# Mutating an antibody Fv against an FeS cluster biogenesis protein

The target, an FeS cluster biogenesis domain-containing protein from Eubacterium ventriosum (possibly one domain of it): MNIVEAKKLLDDAVKNERVVIFRLRNSSGKNLDVSFNGKITQVQVSENNITIYTTNEDDLVSFDYDYINGTNGKDYSKINFNTNDICLTVNIKH

The starting Fv: VH: DVQLQQSGAELVRPGASVKLSCKASGYISKYDQIHWVKQTPVHGLEWIGAIYLYNGDTAYSQKFKGKATKTADKSSSTAYMELRSLTSEDSAVYYCTIMPPGYSGLDYWGQGTLVTVSS VL: DIVMTQSPKSMSMSVGERVTLSCKASENIGDYVSWYQQKPEQSPKLLIYGASTRHTGVPDRFTGSGSATDFTLTLSSVQAEDLADYYCGQFFRIPGTFGAGTKLELK

This is the structural model for those sequences.
């Protein structure tokens, strides 16, 4: 999965007014493990950054990543935005 | 349908500032983005930036940081763009336009505002 | 910044001829290309988005195609009212960027 595929999945989720699940964790999973959901409203891509806006007025998720992986499943898609130490995961139920 | 009404033509001196407006009417989502585009014969269409009506968040082309400041009034569905320290290179037609959430095209365009910087 | 390169710069056509306009992106943008028509002294008008989806009210003679880096806009049969400048643009990555345009003229 590359950034083009990731943006496509996220923009489709915006268009279809889907709620997504965010999970932010370090590689060990011991020091940082935060999860929340929200309906996403905008996706901005820049060089090595993804910024995702939600319906809560002041809420956004902005993450600088090194690489992307994930699965584009029929019923569920998972996008990991990775650094060496931290991963932002976005889960989209179709 | 959406309509974008832009403010009238401006004739200004170098060094001055101008504030352009773009009022949206019709069925717009608060999650629609207002984009600003500059047009000149020399450079064609140039994207300046966008403002998100919902929360006032902005994105700018690096070229226009410091030149352009965008604001919005949620209650009136009006976006503003102030251009500062005008030079002859700022003489252009300035458009506002809408991008719906999750889409990748500039859907509705205002009529444009001509800015002429003349000494 | 993603550079959008359009060709040709201009072309002269007769009514009824088939026209193909080219737009090339400097990097893979998937299907994140849009096409705009601008008639003299008018605002640009969205024709195609998502590489191939016609905007509401756009005649069937306009067809968008392509993916990744190479995109085309085809007019199957040019009409007199199609005299305009045509621009491609991308809003996949910030900053959004446009091609330099193709001017379509009638002979």

Binder residues are marked HC (heavy chain) or LC (light chain) and numbered sequentially along each chain; unmarked residues are the target's. The LC meets a helix bearing Ile3, Val4, Lys7, Lys8 and Asp11, plus a strand at Gln44 to Ser46. The HC covers strand residues Thr41, Gln42 and Tyr53, loop residues Thr55 and Glu57, and helical Lys15.

All structures and outcomes here are model predictions, and experiments might disagree. Each step mutates the best design so far and is compared with it.

## Step 1: HC p.Tyr54Phe + LC p.Ile94Tyr

Q: Does this pair weaken or strengthen the predicted grip?

A: It strengthens it, and both mutations carry forward. In CDR-H2, HC Phe54 gives up a hydrogen bond to the Thr55 backbone but packs against Asn56 as well as Thr55 and Glu57. In CDR-L3, LC Tyr94 keeps isoleucine's packing on Gln44 and backbone hydrogen bond with Val45. Broader packing may help, though neither mutation can claim the credit alone.

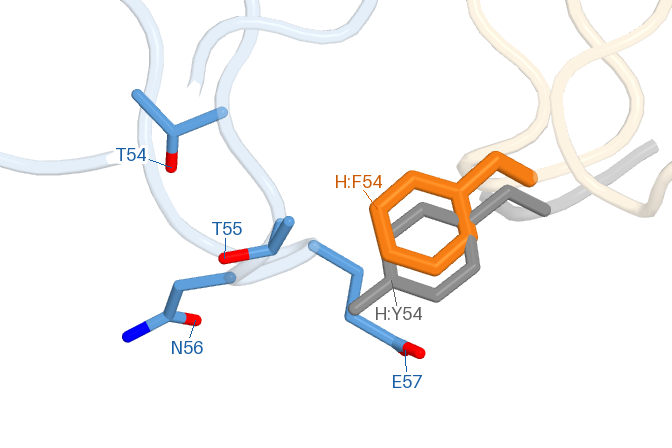
HC p.Tyr54Phe beside Thr55, Asn56 and Glu57, with the old side chain gray, the new orange and target residues blue. Dashes in these pictures mark polar contacts in a single prediction; the text follows the consensus of the predictions, so the two can differ.

## Step 2: HC p.Tyr31Phe + LC p.Tyr32Glu

Q: Should we expect these mutations to leave binding intact, or change it?

A: Expect a change, much for the worse, so both are dropped. The model cannot place this variant reliably. In CDR-H1, HC Tyr31 rested on Thr41; in CDR-L1, LC Tyr32 hydrogen-bonded to Asp11 and the backbone of Lys7 and Lys8. Glutamate removes that ring and may repel Asp11.

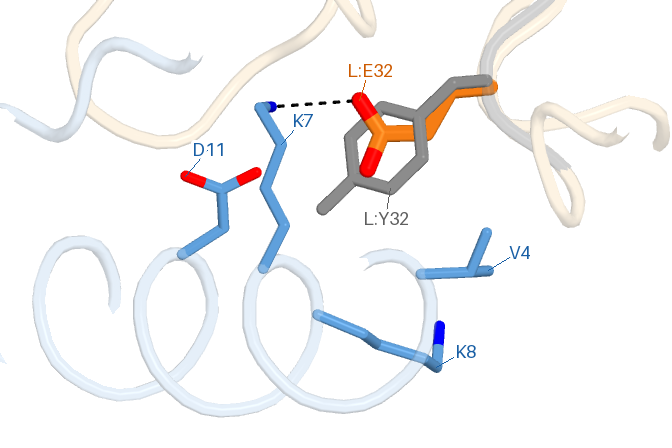
LC p.Tyr32Glu beside Lys7, Lys8 and Asp11.

## Step 3: HC p.Asp57His + p.Met99Gln + p.Pro100Tyr + LC p.Arg93Lys

Q: Is this variant predicted to bind better or worse?

A: Better, and it becomes the best design so far. HC His57 retains aspartate's hydrogen bond and packing with Tyr53 and also reaches Leu60, plausibly because a ring offers more surface. LC Lys93 lies against Val45 and Ser46, as arginine did. HC 99 and 100, in CDR-H3, make no lasting contact before or after.

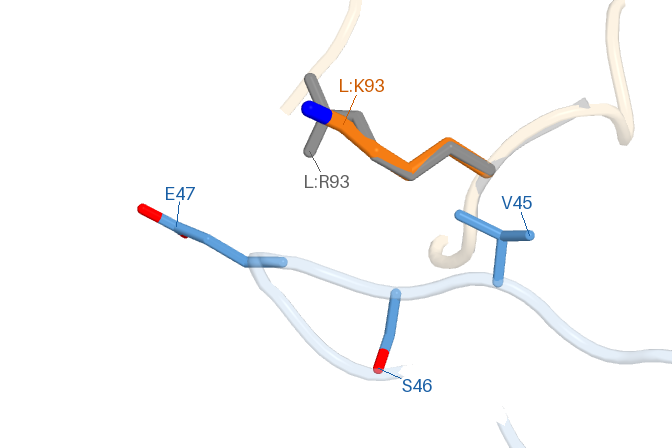
LC p.Arg93Lys beside Val45, Ser46 and Glu47.

## Step 4: HC p.Asp32Tyr + p.Gln33Glu + p.Gly105Asn + p.Asp107Ala

Q: How does modelled binding shift, if at all, with this set?

A: Upward, and all four are kept. HC Glu33 still packs on Gln42, but its hydrogen bond moves from there to Gln44, whose amide suits a carboxylate partner. HC His57 loses its hydrogen bond to Tyr53. The other mutated positions have no steady hold on the target, so any contribution is presumably indirect.

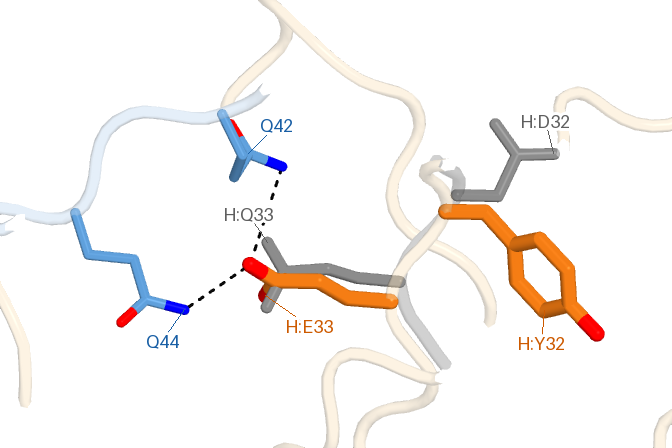
HC p.Gln33Glu + p.Asp32Tyr with Gln42 and Gln44.

## Step 5: HC p.Tyr31Asn + p.Phe54Leu + p.Asn55Leu + p.Gly102Leu

Q: Do these substitutions loosen or tighten the computed grip?

A: They loosen it greatly, and the step 4 design stays. HC Asn31 loses Thr55, HC Leu54 merely grazes Glu57, and HC Leu55 trades Glu57 for Asp58. HC Leu102 gains packing on Asp11, Val14 and Lys15, but HC Tyr103 leaves Lys15. Removing both rings probably uncovers the Thr55 loop.

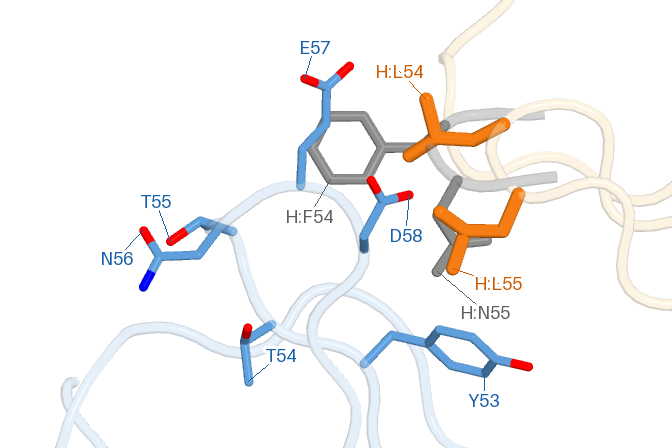
HC p.Asn55Leu + p.Phe54Leu beside Tyr53 and Thr55 to Asp58.

## Step 6: HC p.Pro101Arg + p.Tyr103Met + LC p.Gly30Pro + p.Tyr94Arg

Q: Would you expect binding to stay the same with this combination?

A: No, it is predicted to be far worse, with no dependable pose, and is discarded. HC Tyr103 and LC Tyr94 had covered Lys15 and Gln44, while HC Pro101 and LC Gly30 only brushed the target. Removing one proline and adding another could reshape both loops.

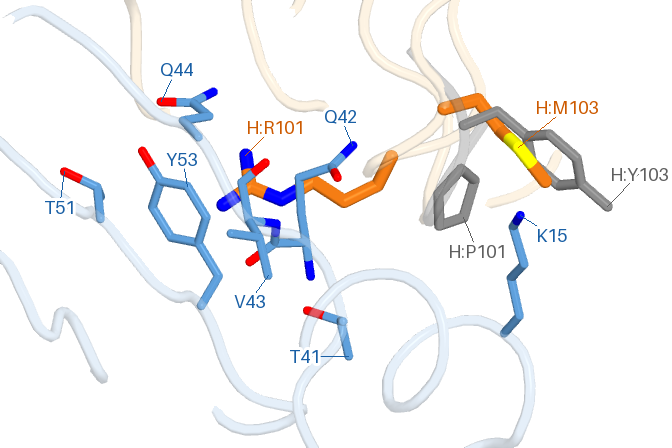
HC p.Pro101Arg + p.Tyr103Met laid onto the earlier design's pose, near Lys15, Thr41 and Gln42.

## Step 7: HC p.Tyr31Ser + p.Gly102Thr + LC p.Asp31Ser + p.Phe92Tyr

Q: Do these mutations leave predicted binding better or worse?

A: Far worse, and none is kept. The binder's placement becomes uncertain. Serine cannot reproduce the LC Asp31 salt bridge to Lys8, and offers less surface than HC Tyr31 to Thr41 and Thr55. LC Tyr92 adds a hydroxyl where phenylalanine met Ile3, Val4 and Lys7. Any of these could be responsible.

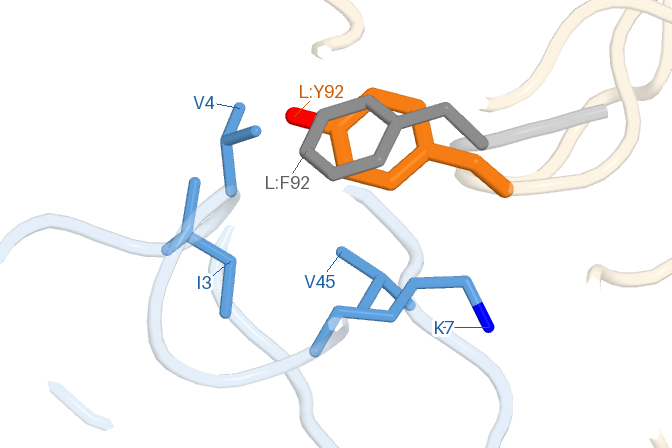
LC p.Phe92Tyr beside Ile3, Val4, Lys7 and Val45.

## Step 8: HC p.Gly102Ser + LC p.Phe92Leu

Q: Does this pair shift computed binding?

A: Not appreciably, so the best design so far stands. HC Ser102 packs on Asp11, Val14 and Lys15, which glycine only skimmed. LC Leu92 holds Val4 and Lys7 but loses Ile3, LC Lys93 leaves Val45 and Ser46, and LC Glu27 nears the like-charged Glu47. Gains and losses may cancel.

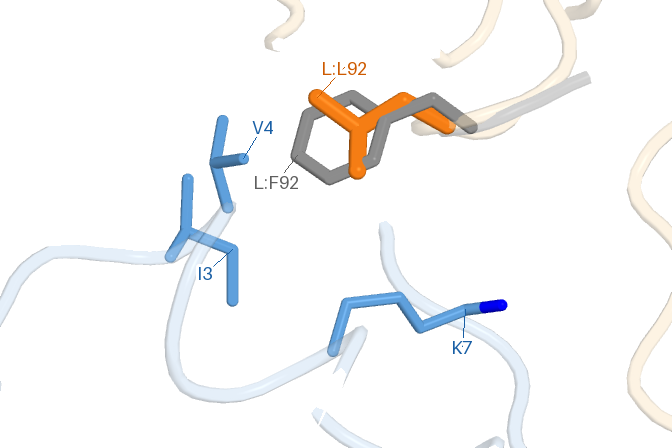
LC p.Phe92Leu beside Ile3, Val4 and Lys7.

## Step 9: HC p.Glu33Gln + p.Asn55Leu + LC p.Gly30Leu + p.Tyr94Leu

Q: Is the predicted grip weaker or stronger with this set?

A: Much weaker, so it is set aside. HC Gln33 lacks the hydrogen bond to Gln44, HC Leu55 loses its packing on Tyr53 and Glu57, and HC Phe54 slips off Asn56. LC Leu94 preserves tyrosine's contacts and LC Leu30 adds Val4 and Lys8, which casts suspicion on the HC changes.

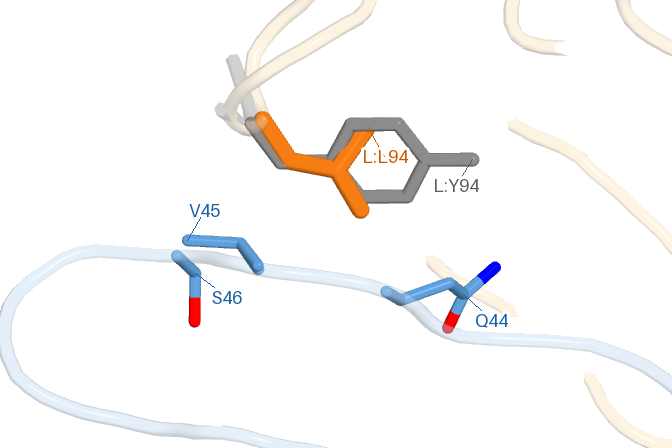
LC p.Tyr94Leu beside Gln44, Val45 and Ser46.

## Step 10: HC p.Tyr52Phe + LC p.Phe92Trp

Q: Should we expect these aromatic swaps to preserve binding or alter it?

A: Expect it to become much worse; neither is kept. HC Phe52 packs on Thr41, Gln42 and Tyr53 but has no hydroxyl to hydrogen-bond with Thr41. LC Trp92 keeps phenylalanine's partners and adds Val45. Either the lost bond matters or tryptophan fits awkwardly.

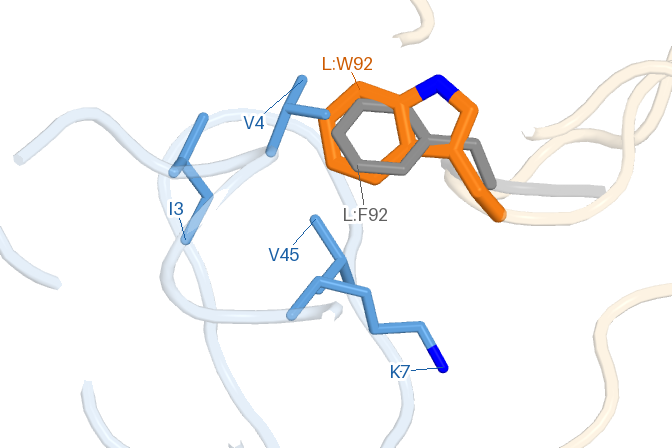
LC p.Phe92Trp beside Ile3, Val4, Lys7 and Val45.

## Step 11: HC p.Tyr52Val + p.Gly102Ile + LC p.Phe92Tyr + p.Lys93Tyr

Q: Does this variant bind better or worse in the model?

A: Far worse, with no trustworthy pose, and it is dropped. Valine cannot supply the HC Tyr52 hydrogen bond to Thr41, nor tyrosine the salt bridge that LC Lys93 makes with Glu47 in the best design so far. Added bulk at HC 102 and LC 92 might also crowd the helix.

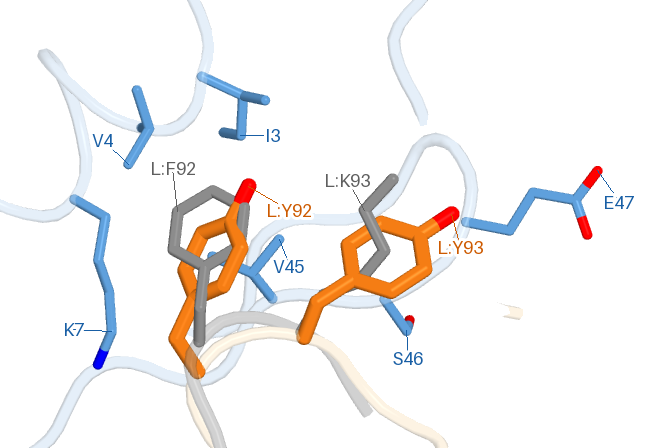
LC p.Phe92Tyr + p.Lys93Tyr near Ile3, Val4, Lys7 and Val45 to Glu47.

## Step 12: HC p.Pro101Leu + LC p.Ile29Tyr + p.Asp31Glu + p.Phe92Leu

Q: Which way, if any, does predicted binding move with these mutations?

A: Sharply downward, so none carries forward. No reliable complex emerges. LC Leu92 was tolerated in step 8, which points toward the others. HC Pro101 and LC Ile29 make only glancing contact but may shape their loops, and the longer LC Glu31 could misplace the bridge to Lys8.

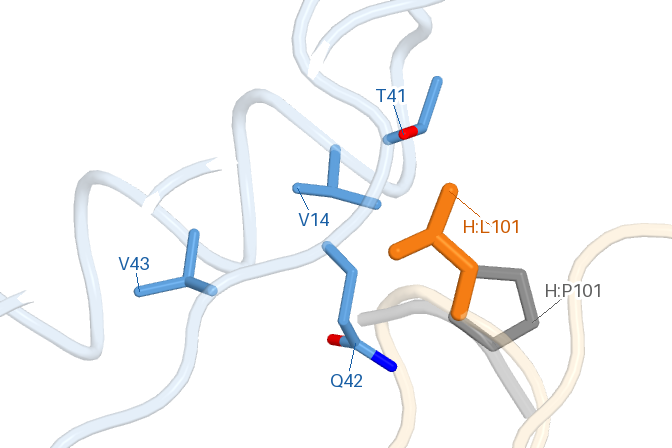
HC p.Pro101Leu laid onto the earlier design's pose, near Val14, Thr41 and Gln42.

## Step 13: HC p.Tyr52Leu + p.Phe54His + p.His57Asn + LC p.Gly30Gln

Q: Does this combination strengthen or weaken the modelled grip?

A: It weakens it greatly and is rejected. HC Leu52 loses the hydrogen bond to Thr41, HC His54 keeps only Glu57, and HC Asn57 no longer reaches Leu60. New packing of LC Gln30 on Val4 apparently cannot offset this thinning of CDR-H2.

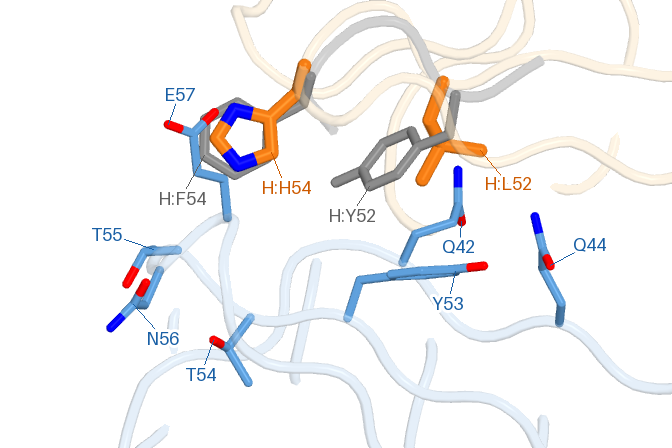
HC p.Phe54His + p.Tyr52Leu near Gln42, Tyr53 and Thr55 to Glu57.

## Step 14: HC p.His57Met + p.Pro101Asp

Q: Is binding expected to hold steady or change with this pair?

A: It is expected to worsen, so neither is adopted. HC Met57 stays on Tyr53 but loses Leu60. HC Asp101 gives up proline's light touch on Val14, Lys15, Thr41 and Gln42. Both rigid rings may position the interface better than their replacements.

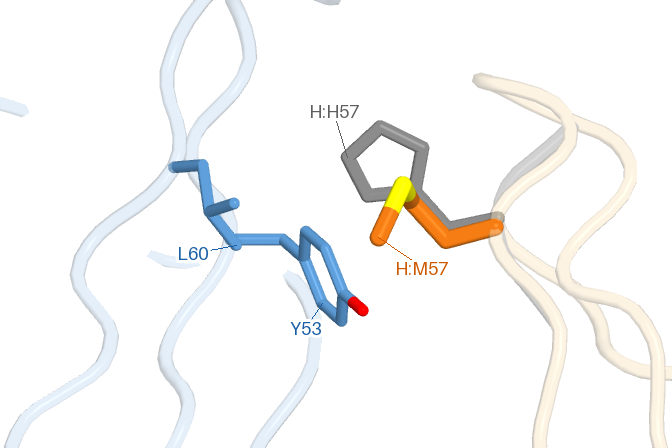
HC p.His57Met beside Tyr53 and Leu60.

## Step 15: HC p.Asn55Asp + LC p.Tyr94Gly

Q: Do these changes make computed binding better or worse?

A: Worse, and both are dropped. HC Asp55 keeps asparagine's partners, Tyr53 and Glu57, but now sets one negative charge beside another. LC Gly94 retains the backbone bond with Val45 yet has no side chain to cover Gln44. HC His57 also loses Leu60.

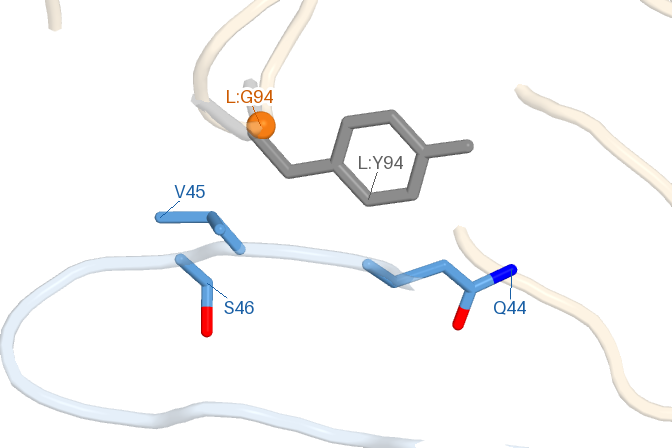
LC p.Tyr94Gly beside Gln44, Val45 and Ser46.

## Step 16: HC p.Gly102Leu + p.Tyr103Gln

Q: How does predicted binding respond to this CDR-H3 pair?

A: It shifts downward, and the best design so far remains. HC Leu102 settles against Val14 and Lys15, but HC Gln103 has no stable contact. Tyrosine's flat ring probably suits the long aliphatic stem of Lys15 better.

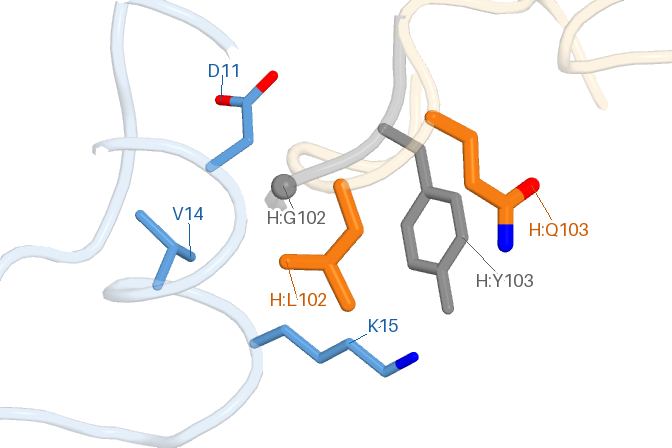
HC p.Gly102Leu + p.Tyr103Gln near Asp11, Val14 and Lys15.

## Step 17: HC p.Tyr31Leu + p.Gly102Ala + p.Ser104Ala + LC p.Phe92His

Q: Does the computed grip tighten or loosen with this set?

A: It loosens greatly, so the set is discarded. HC Leu31 loses Thr55, LC His92 loses Ile3, and LC Tyr32 stops packing on Lys7. HC Ala104 gives up serine's faint contact with Lys7 and Asp11. HC Ala102 gains Asp11, Val14 and Lys15, seemingly too little to compensate.

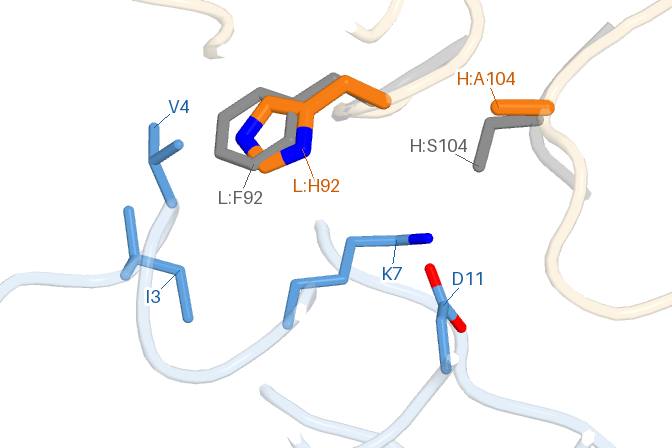
LC p.Phe92His + HC p.Ser104Ala near Ile3, Val4, Lys7 and Asp11.

## Step 18: HC p.Asn55Asp + LC p.Tyr32Phe

Q: Should we expect these substitutions to leave binding as it is?

A: No, the prediction is far worse, without a credible pose, and both are dropped. LC Phe32 lacks the hydroxyl for hydrogen bonding to the helix around Lys7, Lys8 and Asp11. HC Asp55 accompanied a milder loss in step 15, which suggests, without proving, that this hydroxyl matters.

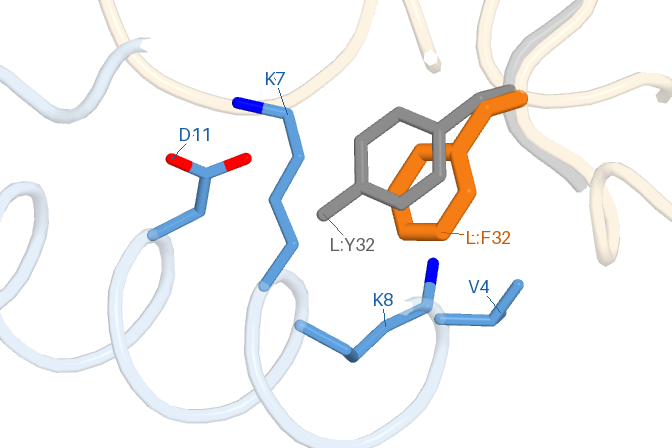
LC p.Tyr32Phe laid onto the earlier design's pose, beside Lys7, Lys8 and Asp11.

## The resulting design

The overall best is the step 4 design, combining the mutations of steps 1, 3 and 4. Its interface is modelled with confidence, and it is predicted to bind far better than the start.

Its sequence: VH: DVQLQQSGAELVRPGASVKLSCKASGYISKYYEIHWVKQTPVHGLEWIGAIYLFNGHTAYSQKFKGKATKTADKSSSTAYMELRSLTSEDSAVYYCTIQYPGYSNLAYWGQGTLVTVSS VL: DIVMTQSPKSMSMSVGERVTLSCKASENIGDYVSWYQQKPEQSPKLLIYGASTRHTGVPDRFTGSGSATDFTLTLSSVQAEDLADYYCGQFFKYPGTFGAGTKLELK

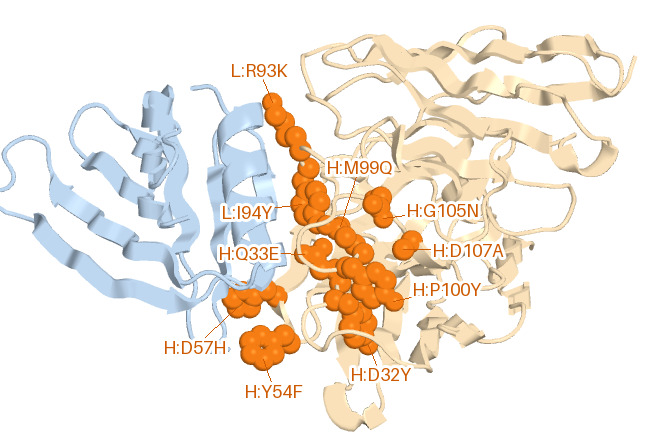
The final complex, target pale blue and binder pale orange, with side chains that differ from the start as orange spheres.

## What this target wants from a binder

Along the helix, the predictions favor tyrosine at LC 32 to hydrogen-bond with Asp11 and the backbone, aspartate at LC 31 opposite Lys8, and tyrosine at HC 103 against Lys15. LC 92 seems to want a moderately sized hydrophobe over Ile3, Val4 and Lys7: phenylalanine, or perhaps leucine.

On the strands, they favor tyrosine at HC 52 for Thr41, glutamate at HC 33 for Gln44, a side chain that covers Gln44 at LC 94, and histidine at HC 57 across Tyr53 and Leu60. Around the loops, they favor HC Tyr31, HC Phe54 and neutral HC Asn55, with LC Lys93 and framework HC Lys74 pairing with Glu47 and Glu57.

They disfavor removing the hydroxyls of HC Tyr52 and LC Tyr32, shrinking the rings over Thr55, placing acids beside Asp11 or Glu57, and replacing HC Pro101. Extra packing from HC 102 or LC 30 never accompanies an improvement. Because mutations always come in groups here, each preference for a single position remains an inference.